# A nanobody against a helix-turn-helix protein

The starting design was a nanobody (VHH) of 122 residues, and the model could not place it reliably on its target, a helix-turn-helix type 11 domain-containing protein from Sphingomonadaceae. All structures and binding effects here were computed, and none was tested by experiment.

Target sequence: MLSEIERIFPTNCNNVKIDIAAIVLARKNRSALFNEQYFTNKFWDIILLLYSHEINDLPIDSSAIAKQLEMSRTSVLRYLTALVNDDIVCAYDLKEEDCFDLARDNLSLTRRGFENAGIIVEQTRKIFSTIPAI

Starting nanobody: QVQLQESGGGLVQAGGSLRLSCAASGRTEDLYSMGWFRQAPGKEREFVAAVKLVLDKTYNADSVKGRFTISRDNAKNTVSLQMNSLKPEDTAVYYCAASKKPGTNFENPNYWGQGTQVTVSS

This is the structural model for those sequences.
Amino acid sequence: MLSEIERIFPTNCNNVKIDIAAIVLARKNRSALFNEQYFTNKFWDIILLLYSHEINDLPIDSSAIAKQLEMSRTSVLRYLTALVNDDIVCAYDLKEEDCFDLARDNLSLTRRGFENAGIIVEQTRKIFSTIPAI
Amino acid sequence: QVQLQESGGGLVQAGGSLRLSCAASGRTEDLYSMGWFRQAPGKEREFVAAVKLVLDKTYNADSVKGRFTISRDNAKNTVSLQMNSLKPEDTAVYYCAASKKPGTNFENPNYWGQGTQVTVSS
Repeated sequence: MLSEIERIFPTNCNNVKIDIAAIVLARKNRSALFNEQYFTNKFWDIILLLYSHEINDLPIDSSAIAKQLEMSRTSVLRYLTALVNDDIVCAYDLKEEDCFDLARDNLSLTRRGFENAGIIVEQTRKIFSTIPAI
Repeated sequence: QVQLQESGGGLVQAGGSLRLSCAASGRTEDLYSMGWFRQAPGKEREFVAAVKLVLDKTYNADSVKGRFTISRDNAKNTVSLQMNSLKPEDTAVYYCAASKKPGTNFENPNYWGQGTQVTVSS
């Protein structure tokens, strides 16, 4: 896999400051962690926002997501519905499990969602650590 | 469908130490956190300590901070509570608990163990 990617996207030029082959490989590998549709900008922004809030122990609901990402509330709820149905997003507070209200409750990544997002975030961090300071 | 089994309770003199262990079995891959609660005779059950399994981030009740340390053992499904500088008021039944959902409030865990008695004599 990597050797074929390197043949198509060579990174042997000294003037190239970005390892394109590593970026392409990371993009190919991430589909094992999430459905490819979730790497469109809006799905991925929601996942990253929830990831950041979980790391900081900060609850967030659909209204705050809509405000922070400059999306309509209706659009955010549509994306969140897909993520909940695919077991990526869940309710933040456990005592509301039986009465989960996607429109009102605070939200978080599931354990699977958080772990898979973390793998991708770390892969991205490693790629950026090879880029000279800009 | 998670089962929790505590071990390590017993009788200890004030100032002594005990290490509790909790092993989880069943469908443990969905667990988000594990922790410990305790209930003294005539009192309500209270939070002691917890760990978020995905981050290894730990939380302690103020009453045990600095004395009790929760840790995750090398096995993914086991947590331990190291209890140092034990006092008679630490006497209680200690329950292992686990939760499937994220949250900063551990008041309503999904799963409970049977409990293990810790008695601290003066």

Residues are numbered sequentially along each chain, without an antibody numbering scheme. Every swap was made in the binder. Each mutant was built from and compared with the reference, meaning the best design up to that point.

## The three CDR loops

Following K57R in CDR2, predicted binding to the target was reduced. Arginine keeps lysine's positive charge and offers more hydrogen-bond donors, but neither design had a dependable pose, so contacts could not explain the drop.

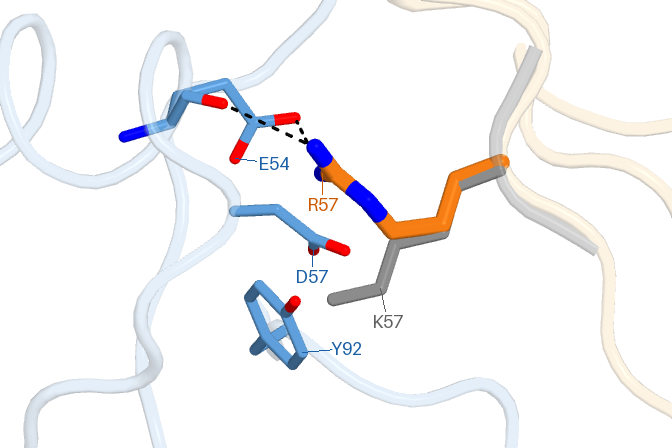
K57R near target E54, D57 and Y92, with the old binder laid onto the new pose (old side chain gray, new orange, target residues blue). Each close-up shows one of several predicted models, with close polar atoms joined by dashes; the description keeps to bonds found in a majority of the models.

Carrying V54E in CDR2 and N108W in CDR3, the binder was expected to attach less firmly. One swap added a negative charge and the other a bulky ring. The placement stayed uncertain, and their effects could not be separated.

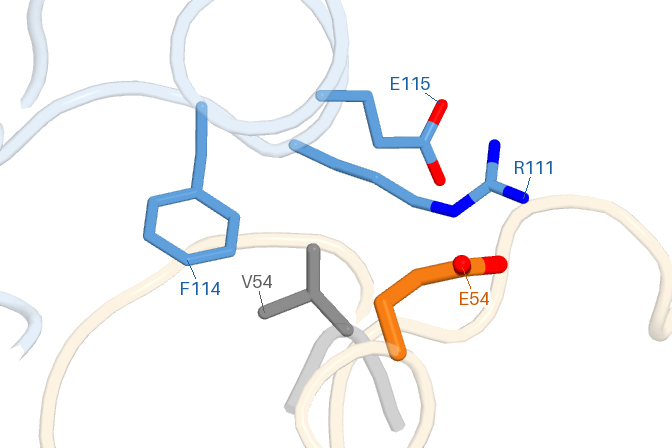
V54E with target R111, F114 and E115.

P102Y in CDR3 was expected to weaken the complex. It traded proline's backbone restraint for a large aromatic side chain, again without a trustworthy pose to interpret.

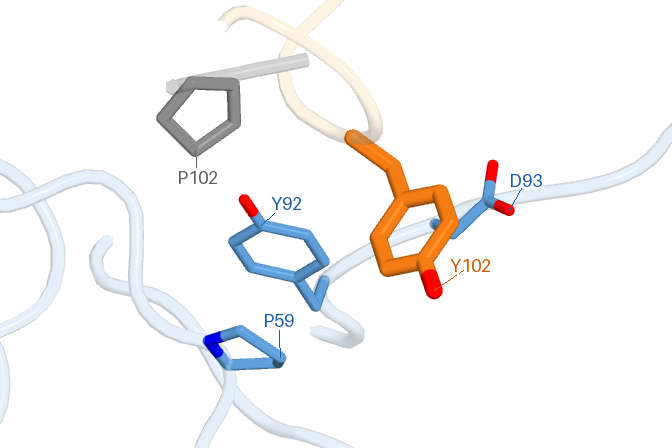
P102Y with target P59, Y92 and D93, the old binder laid onto the new pose.

Predicted binding by the mutant with L31N in CDR1 and L55W in CDR2 trailed that of the reference. One leucine became polar and the other much larger, but no reliable contacts showed which mattered.

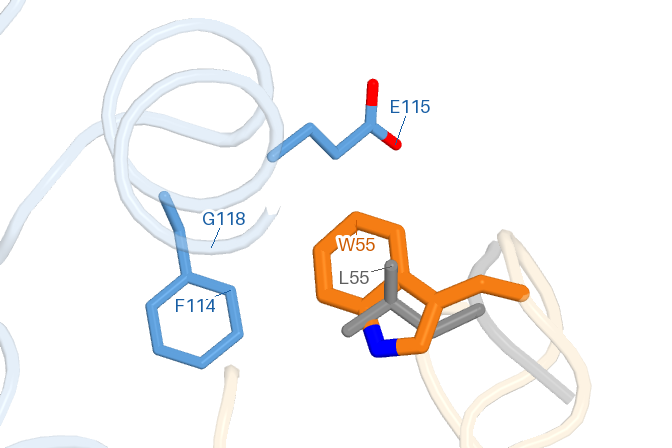
L55W with target F114, E115 and G118, the old binder laid onto the new pose.

According to the model, G103Y with T104S likely diminished binding. Replacing glycine restricts the shapes CDR3 can adopt, although the unsettled pose left the cause unknown. The starting design remained the reference.

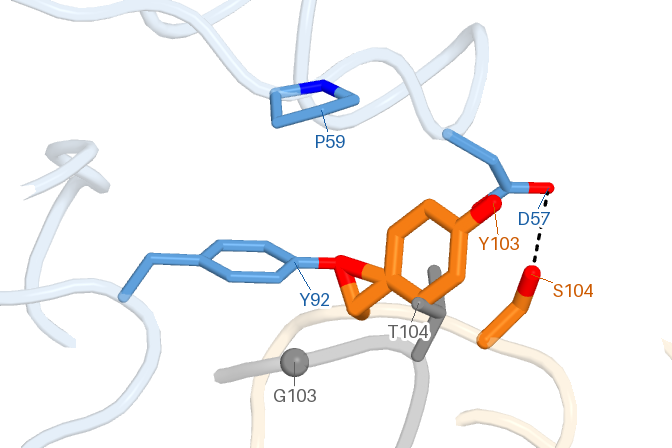
G103Y and T104S with target D57, P59 and Y92.

The combination of L31I, K57R, K101R and E107A seemed to help predicted binding, and it became the reference. The binder now had a defined pose. In CDR1, the backbone of I31 hydrogen-bonded to target R111. In CDR2, R57 lay against target D57, formed a salt bridge with it, and hydrogen-bonded to the backbone of target E54 and I55. In CDR3, R101 bonded to the backbone of target A91 and rested on target L94, while A107 grazed target D93.

Adding arginine and removing glutamate plausibly suited this acidic surface. No single swap could take the credit, however, and K57R alone had fared worse.

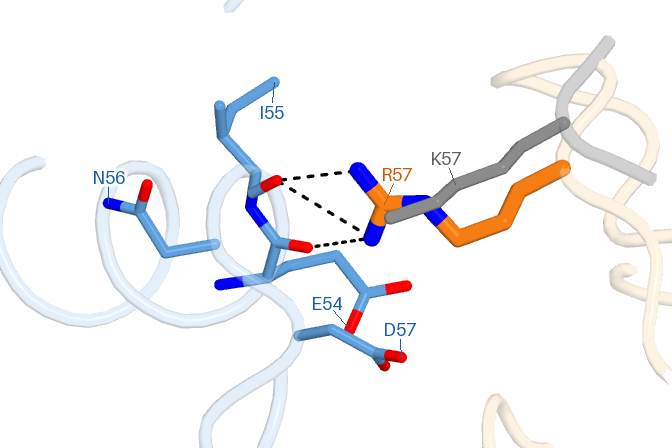
K57R with target E54, I55, N56 and D57.

## Around the target's Y92–E96 loop

Following N108E, modelled binding was reduced. Binder N108 had hydrogen-bonded to target D93 and the backbone of target L94, and had leaned on target L94 and K95. Glutamate kept only the contact with L94. Its carboxylate cannot donate a hydrogen bond and was probably repelled by target D93. CDR2 also suffered, as binder K52 and L55 lost their packing against target E54, and binder V54 lost its contact with target E115.

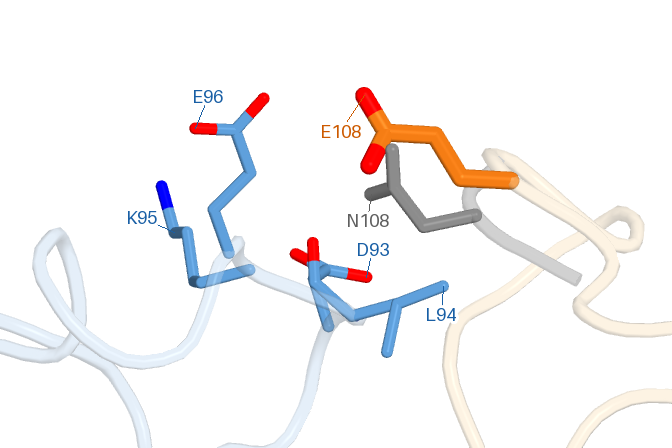
N108E with target D93, L94, K95 and E96.

Carrying R57I and P102Y, the binder was predicted to attach far less firmly, and its pose became unreliable. Isoleucine could not supply the salt bridge or hydrogen bonds of binder R57. Binder P102 had nestled against target Y92 and S108, where tyrosine may have been too large. Either swap could have been responsible.

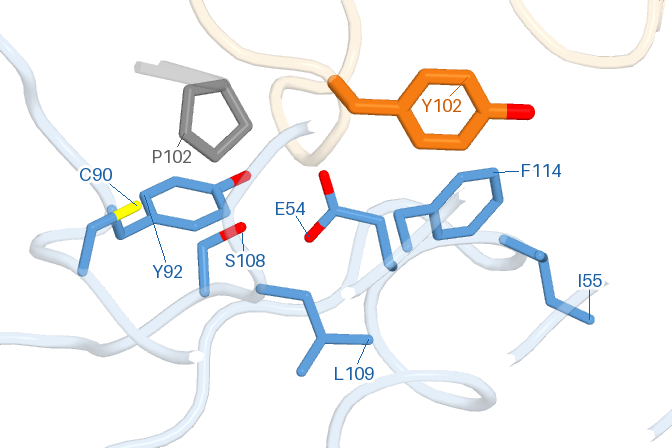
P102Y with target residues including C90, Y92, S108 and L109.

I31G with N108I was expected to weaken the complex greatly, and no dependable placement remained. Binder I31 had bonded to target R111 through its backbone, which glycine retains but may hold less steadily. Isoleucine at 108 had no polar group to bond with target D93 or the L94 backbone.

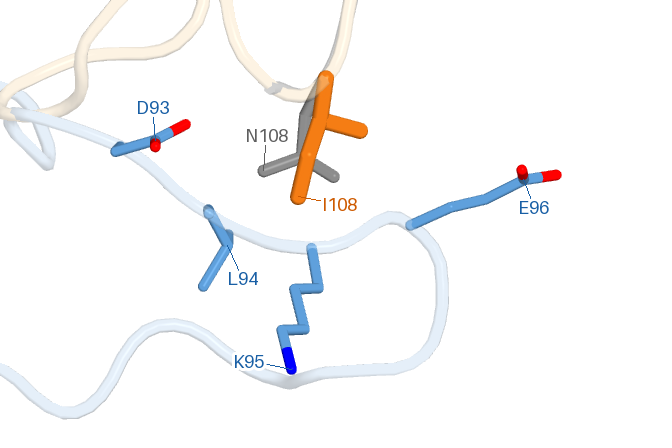
N108I with target D93, L94, K95 and E96, the mutant laid onto the earlier pose.

Predicted binding by the mutant with N108S and P109F far surpassed that of the reference, and both swaps were carried forward. Serine gave up asparagine's packing against target L94 and K95 but kept the hydrogen bonds to target D93 and the L94 backbone. Elsewhere, binder N105 gained side-chain and backbone hydrogen bonds to target D93, and binder K52 gained one to target Y92.

Neither proline nor phenylalanine at 109 touched the target consistently. A smaller residue at 108, a freer backbone at 109, or both may have let CDR3 settle more closely.

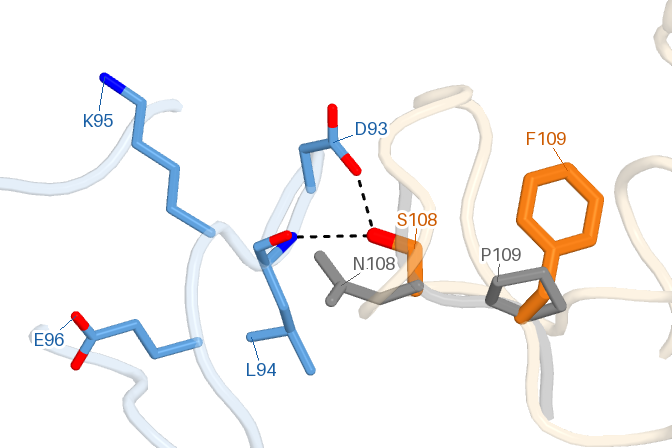
N108S and P109F with target D93, L94, K95 and E96.

## Around target E54, D57 and Y92

According to the model, E29Y, R57V, P102T and N105H together likely diminished binding sharply, leaving the pose uncertain. Binder E29 had only brushed target R111, whereas the other positions were more involved. Valine could not reproduce R57's bonds to the backbone of target E54 and I55. The remaining swaps altered P102, against target Y92 and S108, and N105, bonded to target D93. The loss could not be assigned to any one of them.

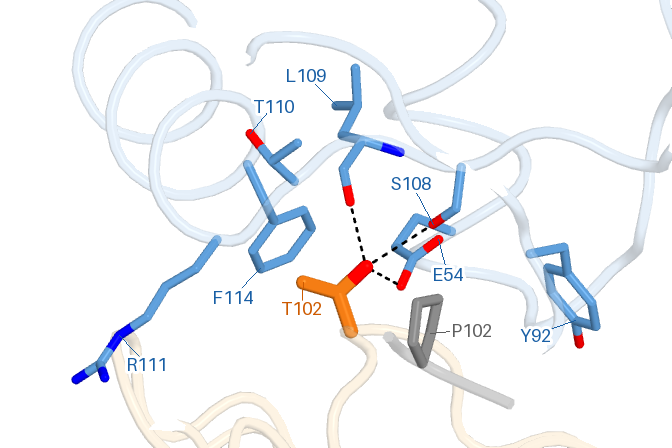
P102T with target residues including Y92, S108, L109 and T110.

The set Y32G, R101D, P102W and G103L seemed to hurt predicted binding badly, and the model could no longer place the binder. Binder Y32 had hydrogen-bonded to target E54 and pressed against target E54, T110 and R111, so glycine removed a well-connected ring. R101D put a negative charge where arginine had touched target D93. The other swaps added bulk where binder P102 and G103 had met target Y92, the latter through a hydrogen bond between the backbones.

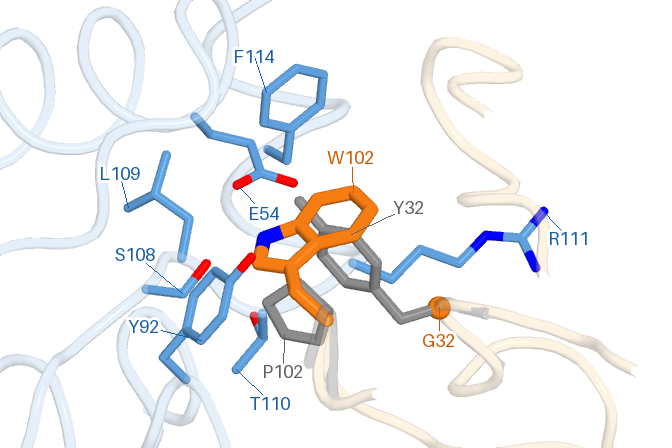
P102W and Y32G with target residues including E54, Y92, T110 and R111, the mutant laid onto the earlier pose.

Following Y32A, P102F, G103L and S108D, predicted binding was greatly reduced, with no reliable pose. This mutant also removed the ring at 32 and enlarged the tip of CDR3. In addition, it replaced the serine bonded to target D93 with an acid, echoing N108E, though that swap was not isolated here.

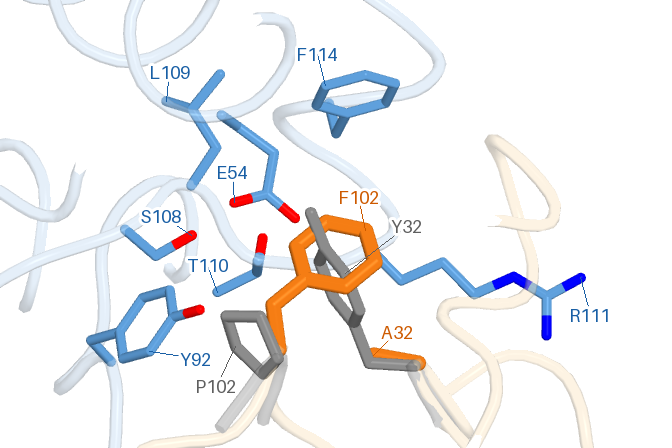
P102F and Y32A with target residues including E54, Y92, T110 and R111, the mutant laid onto the earlier pose.

Carrying K52H and R57N, the binder was expected to attach far less firmly, and its placement became doubtful. Binder K52 had formed salt bridges with target E54 and D57 and a hydrogen bond with target Y92, while binder R57 had lain against target D57. Histidine and asparagine are shorter and largely or wholly neutral, so CDR2 probably lost both the reach and the charge that suited this patch.

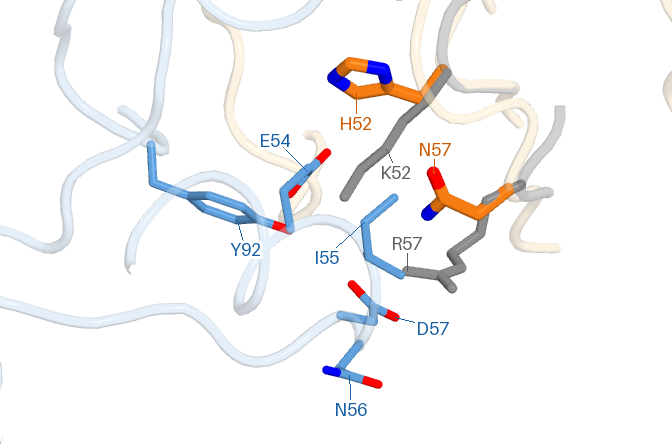
K52H and R57N with target E54, I55, N56, D57 and Y92, the mutant laid onto the earlier pose.

## CDR3 and its neighboring loops

I31V with N105R was expected to weaken the complex greatly, and the pose was no longer dependable. Valine only trimmed a residue that had bonded to target R111 through its backbone. Arginine might look like a natural partner for target D93, but binder N105 had already fitted closely against it, bonding through both side chain and backbone. A longer residue may have upset that geometry, although I31V could also have contributed.

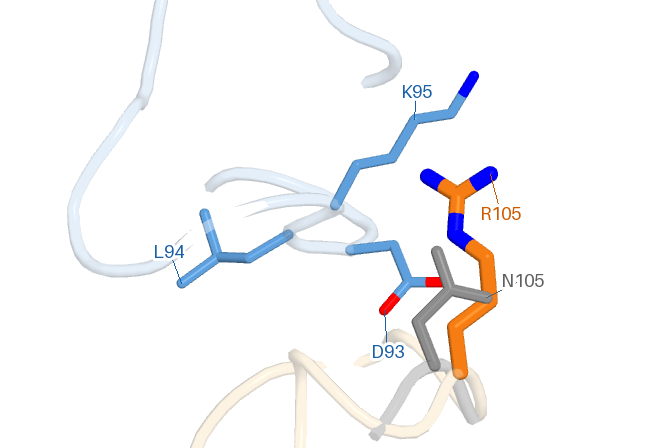
N105R with target D93, L94 and K95, the mutant laid onto the earlier pose.

Predicted binding by the mutant with K52W, L55V, R101G and S108N trailed far behind that of the reference, without a settled pose. Tryptophan could not form the salt bridges of binder K52. Valine shortened binder L55, which had rested on target E54 and F114, and glycine removed the arginine that had lain along target D93 and L94. Asparagine at 108 had bonded to the target in an earlier reference, so the other swaps were plausible suspects, but none was isolated.

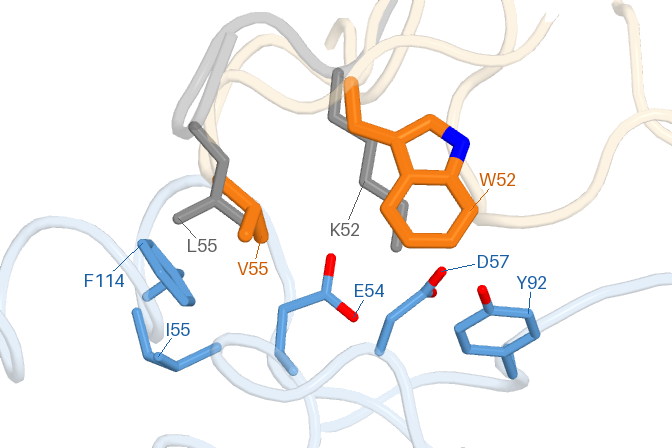
K52W and L55V with target E54, I55, D57, Y92 and F114, the mutant laid onto the earlier pose.

According to the model, G103M alone likely diminished binding sharply. The backbone of binder G103 had hydrogen-bonded to that of target Y92, whereas methionine only skimmed target Y92 and D93. Binder N105 lost its hydrogen bonds and packing with target D93, and a new contact between binder R101 and target C90 did not compensate. Glycine probably allowed a close approach or backbone shape that larger residues could not, consistent with the tyrosine and leucine mutants at this position.

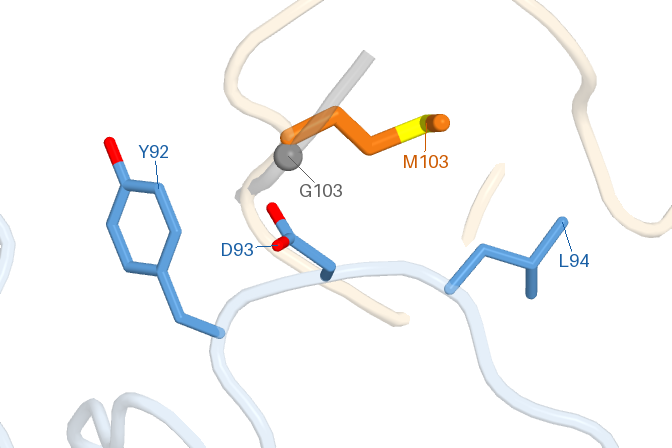
G103M with target Y92, D93 and L94.

S33T in CDR1 seemed to help predicted binding, and it was kept. Neither serine nor threonine made a lasting contact with the target, so the contacts did not explain the gain. The added methyl group may have steadied the loop beside binder Y32.

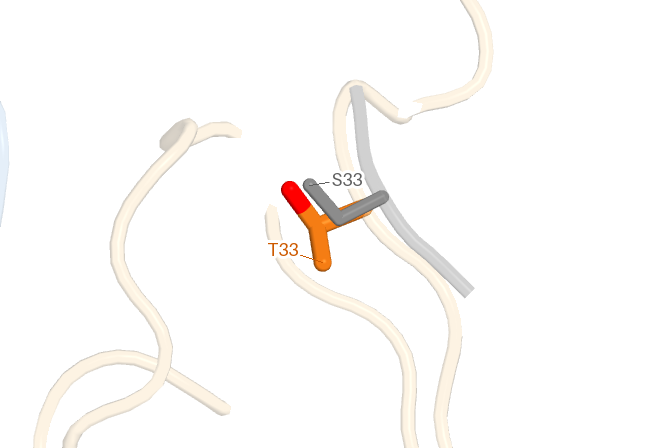
S33T, with no target residue close enough to be drawn.

## What the target wants from a binder

The best design carried L31I, S33T, K57R, K101R, E107A, N108S and P109F. It had a confidently modelled interface and was predicted to bind far better than the start.

Final nanobody: QVQLQESGGGLVQAGGSLRLSCAASGRTEDIYTMGWFRQAPGKEREFVAAVKLVLDRTYNADSVKGRFTISRDNAKNTVSLQMNSLKPEDTAVYYCAASKRPGTNFASFNYWGQGTQVTVSS

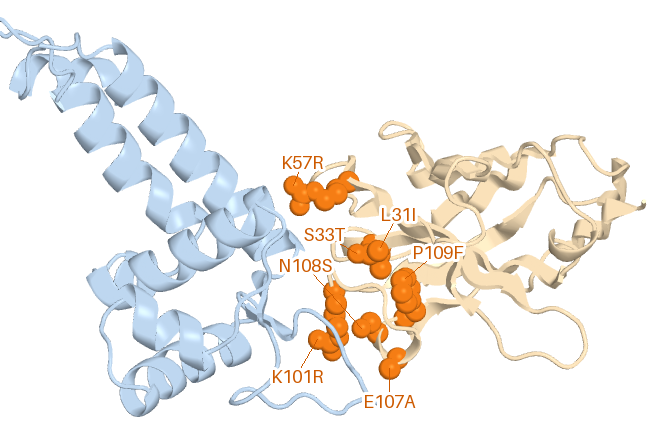
The final complex, with the target pale blue, the binder pale orange and side chains that differ from the start as orange spheres.

Opposite target E54 and D57, the predictions favored long, positive side chains at binder 52 and 57, supported by hydrogen-bonding tyrosines at 32 and 59. Hydrophobic binder V54 and L55 covered target F114, and the backbone of binder I31 held target R111. Much of this support came from modelled contacts and combined swaps, so individual requirements remained tentative.

Along the target's Y92–E96 loop, the predictions favored a compact CDR3. Proline at 102 fitted against target Y92 and S108, and glycine at 103 paired with the Y92 backbone. The backbone of binder T104 and the small, neutral hydrogen-bond donors N105 and S108 engaged target D93, while binder R101 and A107 rested on target L94. Binder T33 and F109 were retained without steady target contacts.

The predictions argued against an acid at binder 108, loss of the positive charges in CDR2 or the ring at 32, and added bulk at 102, 105 and especially 103.